The target was an HTH araC/xylS-type domain-containing protein from Acidobacteriaceae, and the sequence used may represent only one domain of it.

Target sequence: MGIRPKLFARIARFEAALEHKVRFSLRPWSEVAHEFGYYDQMHMVHDFADFTGVTPSETLNQLEAVYVEQIKSLREQKPASTAEDPVRLVF

The site was largely helical. It combined hydrophobic side chains, including Phe8, Ile11, Phe14, Leu18, Leu63, Val66 and Tyr67, with polar ones such as Glu15, Glu19, Glu64, Glu69 and Gln70. The starting design, a 72-residue minibinder, met this surface with its first and third helices.

Starting design: QSSKSISRAIIRVPARIAVGLKRKIFGEDDDDEEIEKAIDKATEIAMENLDKYKPKSFISLVRMILNLLLAQ

Predicted starting complex, target first:
Amino acid sequence: MGIRPKLFARIARFEAALEHKVRFSLRPWSEVAHEFGYYDQMHMVHDFADFTGVTPSETLNQLEAVYVEQIKSLREQKPASTAEDPVRLVF
Amino acid sequence: QSSKSISRAIIRVPARIAVGLKRKIFGEDDDDEEIEKAIDKATEIAMENLDKYKPKSFISLVRMILNLLLAQ
Repeated sequence: MGIRPKLFARIARFEAALEHKVRFSLRPWSEVAHEFGYYDQMHMVHDFADFTGVTPSETLNQLEAVYVEQIKSLREQKPASTAEDPVRLVF
Repeated sequence: QSSKSISRAIIRVPARIAVGLKRKIFGEDDDDEEIEKAIDKATEIAMENLDKYKPKSFISLVRMILNLLLAQ
């Protein structure tokens, strides 16, 4: 493909680490970094900066904001909601 | 600038994250095979909608995908 093999491997490791942290949000970043083959937390921080533009913790904070946004949207779509339909069906 | 064939491999990353968030919202405990199938579907949906929504960051891409999945 057009992606260099070393870059692809970096992306795959980042994906696995982030997905795991999303599933197990209480696990410390240092444990996640170690489990997914980063030398240390700073090594992982560099990959997060490259792929998300922010730190691991800020990435998770922003993902939590997306999660909260969706919870609010779903609750506003329940029968008790009187607002506009905030969860727009895009299909 | 990335080609569209490369874009699928890159888009699968935020799609996996979006599927993870969806599973967290609904308390789903599917096995790994069902999760991978869901990620493949989410990736296809994302690829079909990139031109329409033009997400500009990793997080906005995750948000777009999650919104599309919840509209299913």

All structures and changes in binding described here were computed, and none was measured. Each candidate was built on and compared with the baseline, the best design up to that point.

## Candidate 1: Arg16Tyr

Arg16, in the binder's first helix, lay against the target's Glu15 and Glu19 and formed a salt bridge with Glu15. Replacing it with tyrosine was predicted to be harmless, but no improvement, so the baseline stood. The ring touched both glutamates, and the binder's Arg12 gained a salt bridge with Glu15, perhaps offsetting the loss.

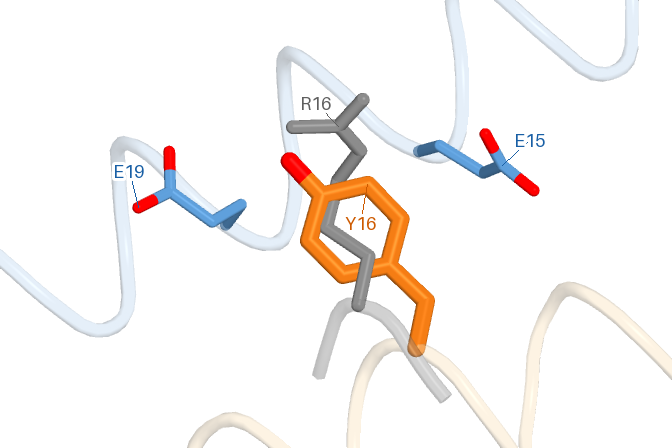
Arg16Tyr beside Glu15 and Glu19, with the old side chain gray, the new one orange and target residues blue. In every panel, a dashed line is a polar contact in that particular model; the text goes by what most predictions agree on, which may be fewer bonds.

## Candidate 2: Lys24Gln and Leu70Val

The binder's Lys24 (first helix) hydrogen-bonded to the target's Val22 backbone and touched Tyr67, while Leu70 (third helix) touched the target's Gln70. Changing them to glutamine and valine left predicted binding about the same, and neither change was kept. Val70 still reached Gln70, Gln24 met the target's Leu89, and the binder's Leu21 met Phe91, so new contacts may have balanced lost ones.

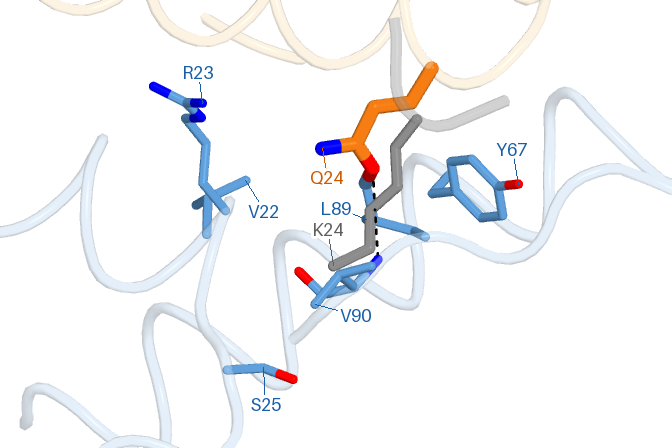
Lys24Gln with target residues including Val22, Tyr67 and Leu89.

## Candidate 3: Arg63Met

Methionine replaced the binder's third-helix Arg63, which rested on the target's Val66 and formed a salt bridge with Glu69. This was predicted to destabilize the complex greatly and was discarded. The candidate could not be placed reliably on the target. Methionine is long but uncharged, so losing the pairing with Glu69 was a plausible cause.

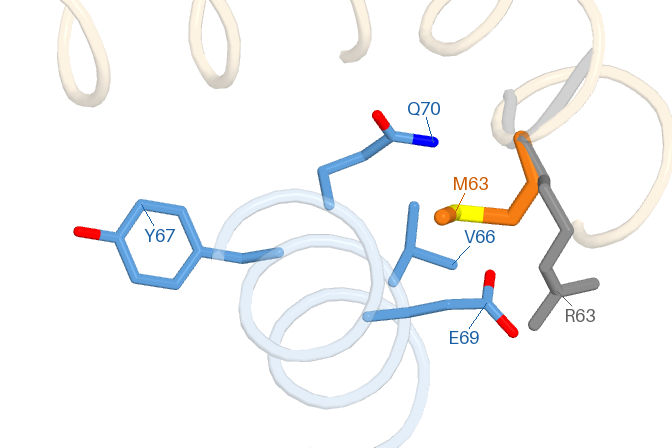
Arg63Met laid onto the baseline pose, with target Val66, Tyr67, Glu69 and Gln70.

## Candidate 4: Ile6Gln

Early in the binder's first helix, Ile6 touched the target's Gly2 and Ile3. Glutamine here was predicted to be harmless, though without benefit, and was not adopted. It retained only the Ile3 contact, suggesting that this edge of the interface tolerated a polar side chain.

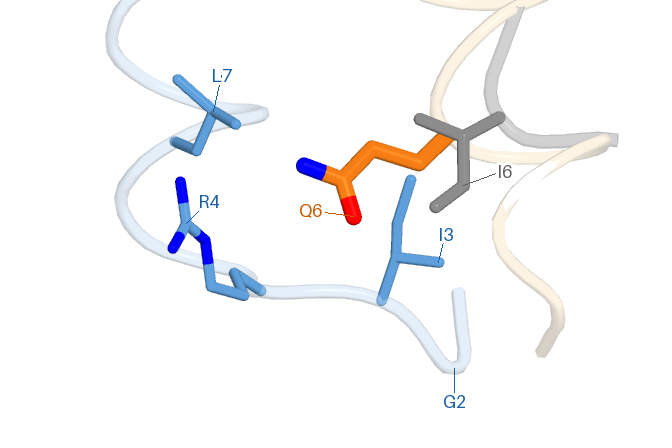
Ile6Gln near target Gly2, Ile3, Arg4 and Leu7.

## Candidate 5: Ile59Val

The binder's Ile59, in the third helix, lay against the target's Gln62 and Leu63. With valine in its place, the candidate was expected to bind about as well, and the baseline remained. The shorter side chain reached Gln62 but not Leu63, a contact that apparently contributed little.

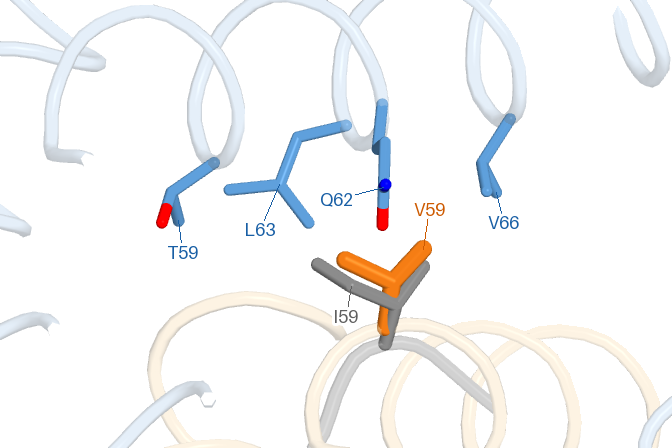
Ile59Val with target Thr59, Gln62, Leu63 and Val66.

## Candidate 6: Val62Leu

Leucine was substituted for the binder's third-helix Val62, which touched the target's Leu63. The result was expected to be a weaker binder and was set aside. No dependable bound arrangement emerged, but the larger side chain may have crowded Leu63.

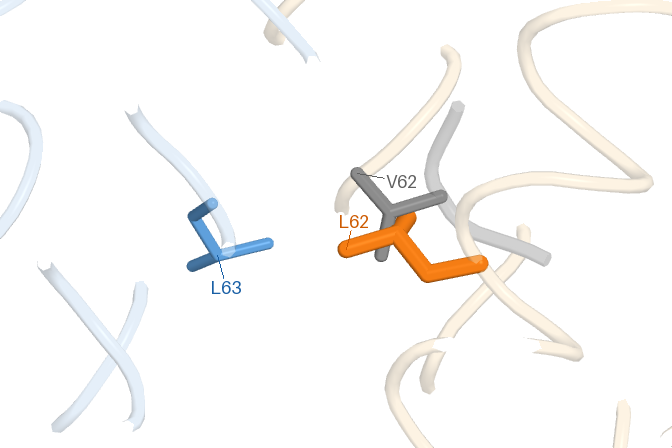
Val62Leu opposite target Leu63.

## Candidate 7: Ala9Arg

Ala9, in the binder's first helix, only grazed the target's Ile3. The change to arginine was predicted to be neutral and was not carried forward. Arg9 lay against the target's Phe8 but found no acidic partner, which may explain why its extra reach brought no gain.

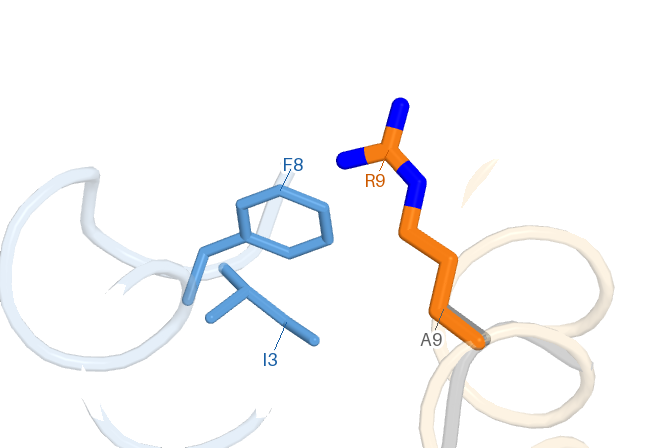
Ala9Arg with target Ile3 and Phe8.

## Candidate 8: Ile10Leu and Lys24Arg

In the binder's first helix, Ile10 became leucine and Lys24 became arginine. The isoleucine had brushed the target's Ile3, and the lysine had engaged the Val22 backbone and Tyr67. Together the changes were predicted to stabilize the complex, and both entered the baseline.

Leu10 settled against the target's Ile11, while Arg24 kept Tyr67 and traded the backbone hydrogen bond for a salt bridge with Glu64. The binder's Ile6 lost contact with Gly2. Hydrophobic packing and charge pairing could both have helped, and this comparison could not separate them.

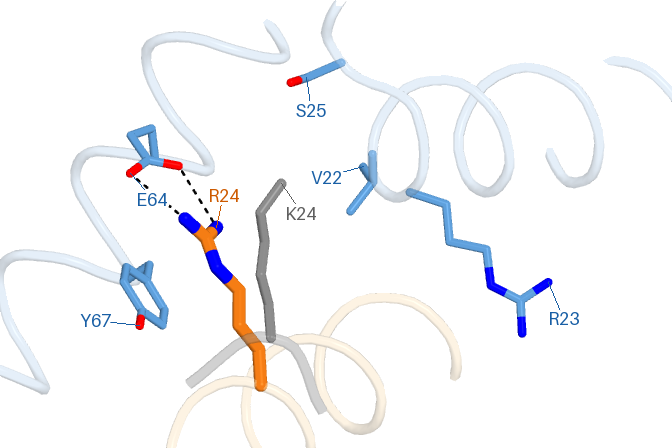
Lys24Arg with target residues including Val22, Glu64 and Tyr67.

## Candidate 9: Arg24Lys and Lys37Arg

The binder's Arg24, which engaged the target's Glu64 and Tyr67, was returned to lysine, and Lys37, a second-helix residue without steady target contact, became arginine. The pair was predicted to be harmful and was dropped. Lys24 touched Tyr67 but made no salt bridge, and Arg37 stayed clear of the target. Position 24 was therefore the likelier cause, although the change was not isolated.

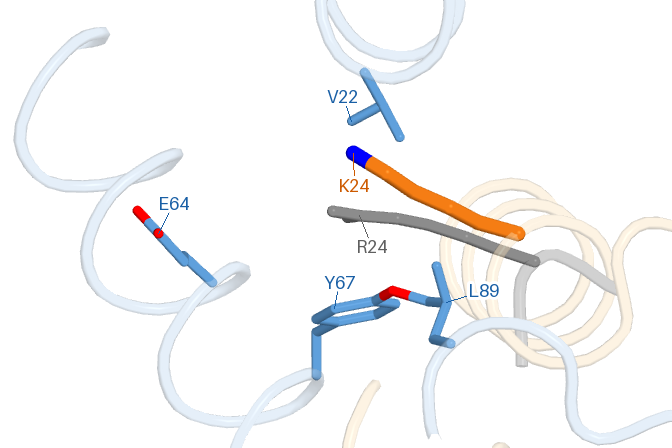
Arg24Lys with target Val22, Glu64, Tyr67 and Leu89.

## Candidate 10: Arg24Gln

Glutamine alone replaced the binder's Arg24, the partner of the target's Glu64 and Tyr67. A weaker binder was expected, so arginine stayed. The modelled pose was uncertain, but a neutral amide could not have preserved the salt bridge. Glutamine had seemed tolerable in candidate 2, probably because the lysine it replaced had no such bridge to lose.

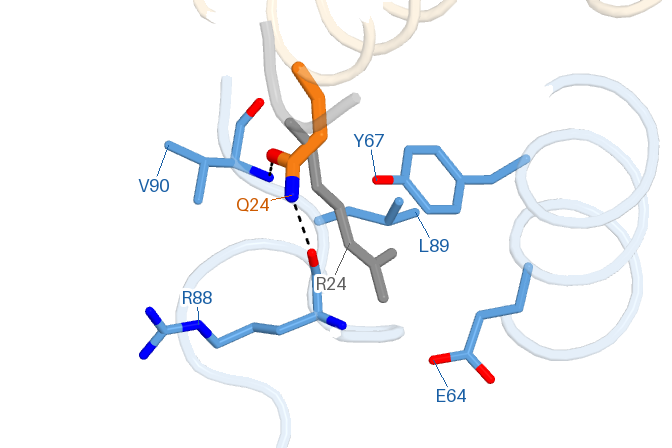
Arg24Gln with target residues including Glu64, Tyr67 and Leu89.

## Candidate 11: Val62Thr

The binder's Val62, in contact with the target's Leu63, was changed to threonine. This candidate was expected to be a much stronger binder and became the baseline. Thr62 still touched Leu63, while in the first helix Ile6 gained the target's Phe8, and Ala9 gained Phe8 and Ile11.

Threonine keeps valine's branched shape, with a hydroxyl replacing a methyl group, and presumably fitted where leucine had not. The distant gains suggested a shift in how the binder sat, but the local contacts did not explain so large an effect.

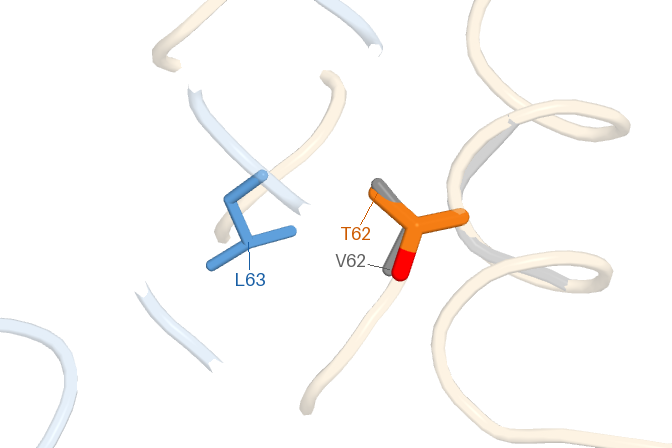
Val62Thr opposite target Leu63.

## Candidate 12: Ile59Leu and Arg63Met

In the binder's third helix, leucine replaced Ile59, which touched the target's Gln62 and Leu63, and methionine replaced Arg63, which engaged Val66 and Glu69. The combination was predicted to be very harmful and was rejected. No trustworthy pose was obtained. Arg63Met had been similarly damaging alone and could account for the result, leaving the effect of Leu59 unknown.

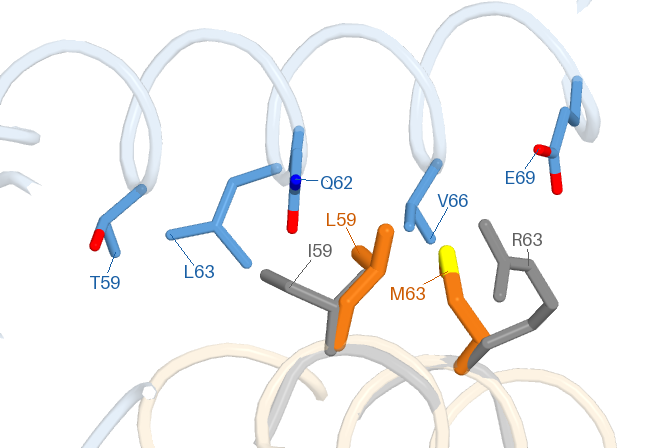
Ile59Leu and Arg63Met laid onto the baseline pose, with target residues including Gln62, Leu63, Val66 and Glu69.

## Candidate 13: Arg16Phe

In this baseline, the binder's Arg16 formed salt bridges with both Glu15 and Glu19 of the target. Substituting phenylalanine was predicted to destabilize the complex, and arginine was retained. The ring touched only Glu15. The binder's Ile6 lost Phe8, and Ala9 and Leu10 lost Ile11, although Val13 gained Ile11 and Ile59 gained Val66. Losing the charge pairing may have unsettled the first helix.

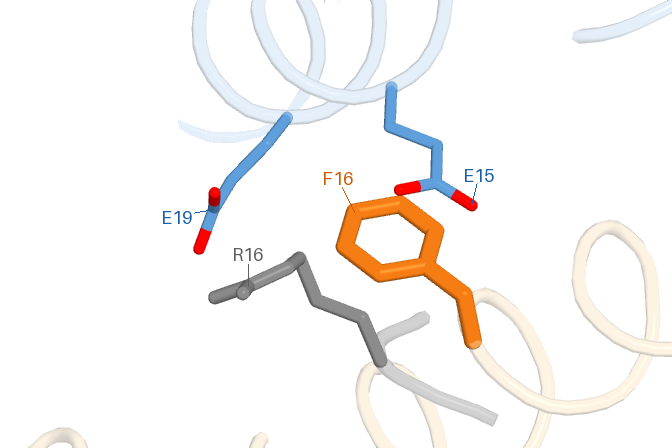
Arg16Phe beside target Glu15 and Glu19.

## Candidate 14: Ile17Gln

Ile17, in the binder's first helix, rested on the target's Leu18 and Leu63. Its change to glutamine was predicted to stabilize the complex greatly and was taken into the baseline. Gln17 kept both leucine contacts and added a hydrogen bond to the target's Glu19. Elsewhere, the binder's Phe58 gained Thr59 and Ile59 gained Val66, while Leu21 lost Tyr67. Glutamine probably suited this boundary because its methylene groups could cover the leucines while its amide reached the acid.

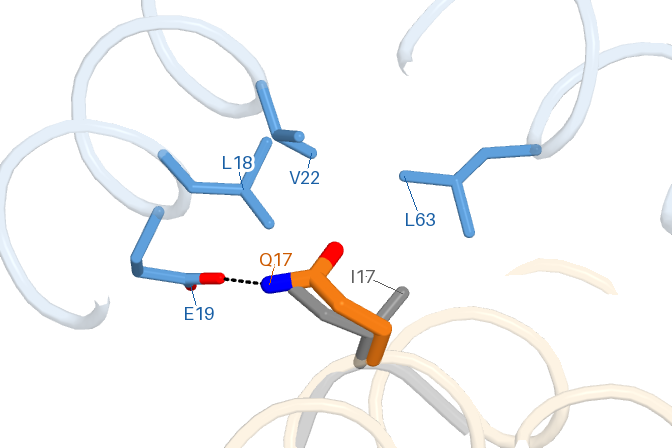
Ile17Gln with target Leu18, Glu19, Val22 and Leu63.

## Candidate 15: Arg16Tyr

Tyrosine again replaced the binder's Arg16, which now touched the target's Glu15 and Glu19 and was salt-bridged to Glu15. This time a much weaker binder was expected, and the baseline was kept. The candidate's position on the target was unresolved, so contacts could not explain the contrast with candidate 1. The intervening changes may have made the interface more dependent on this arginine.

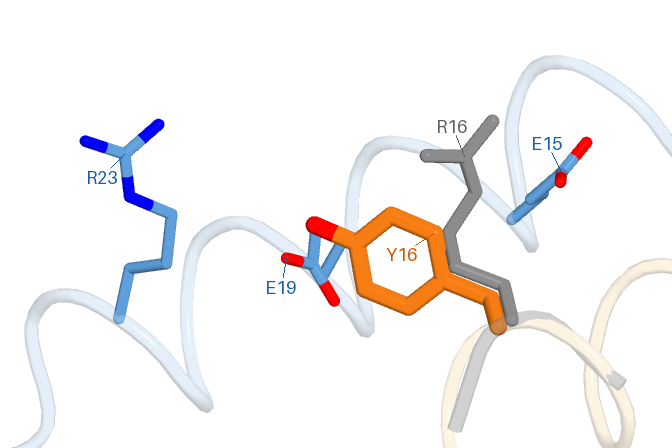
Arg16Tyr laid onto the baseline pose, with target Glu15, Glu19 and Arg23.

## Candidate 16: Arg24Ser

The binder's Arg24, still paired with the target's Glu64 and lying against Tyr67, was shortened to serine. The change was predicted to be severely harmful and was not kept. No reliable complex was modelled, but serine, being small and uncharged, probably forfeited both interactions.

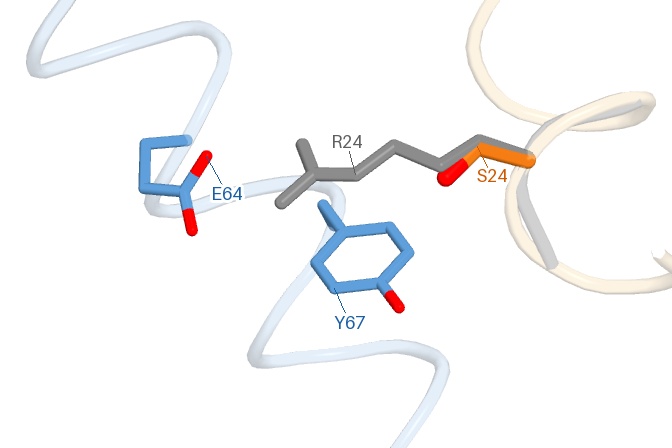
Arg24Ser laid onto the baseline pose, with target Glu64 and Tyr67.

## The final design and the target's preferences

Candidate 14 was the best overall, carrying Ile10Leu, Ile17Gln, Lys24Arg and Val62Thr. Its interface was modelled with confidence, and it was expected to be a far stronger binder than the starting design.

Final sequence: QSSKSISRALIRVPARQAVGLKRRIFGEDDDDEEIEKAIDKATEIAMENLDKYKPKSFISLTRMILNLLLAQ

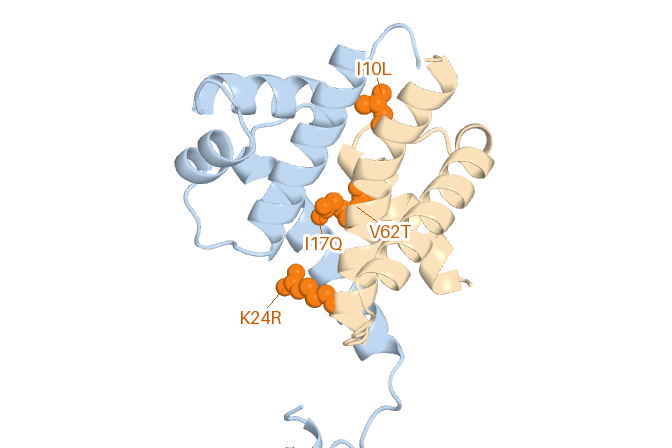
The whole final complex, with the target pale blue, the binder pale orange and side chains that differ from the start as orange spheres.

The predictions favored a hydrophobic interface supported by well-placed polar groups. The binder's Leu10, Val13, Ile25, Phe58 and Ile59 covered nonpolar target residues, including Ile11, Phe14, Leu18, Leu63 and Tyr67, although Val13, Ile25 and Phe58 were never varied. Arginine was preferred at binder positions 16, 24 and 63, facing the target's Glu15, Glu64 and Glu69 respectively. Position 17 favored glutamine, which combined leucine contacts with a hydrogen bond to Glu19. Position 62 favored small, polar threonine, even though it showed no steady target contact in the final model.

Binder positions 6, 9 and 59 tolerated the single changes tried on the starting design. The predictions argued against leucine at 62, methionine at 63, shorter or uncharged replacements for Arg24 and, once the interface had been refined, aromatic rings at 16.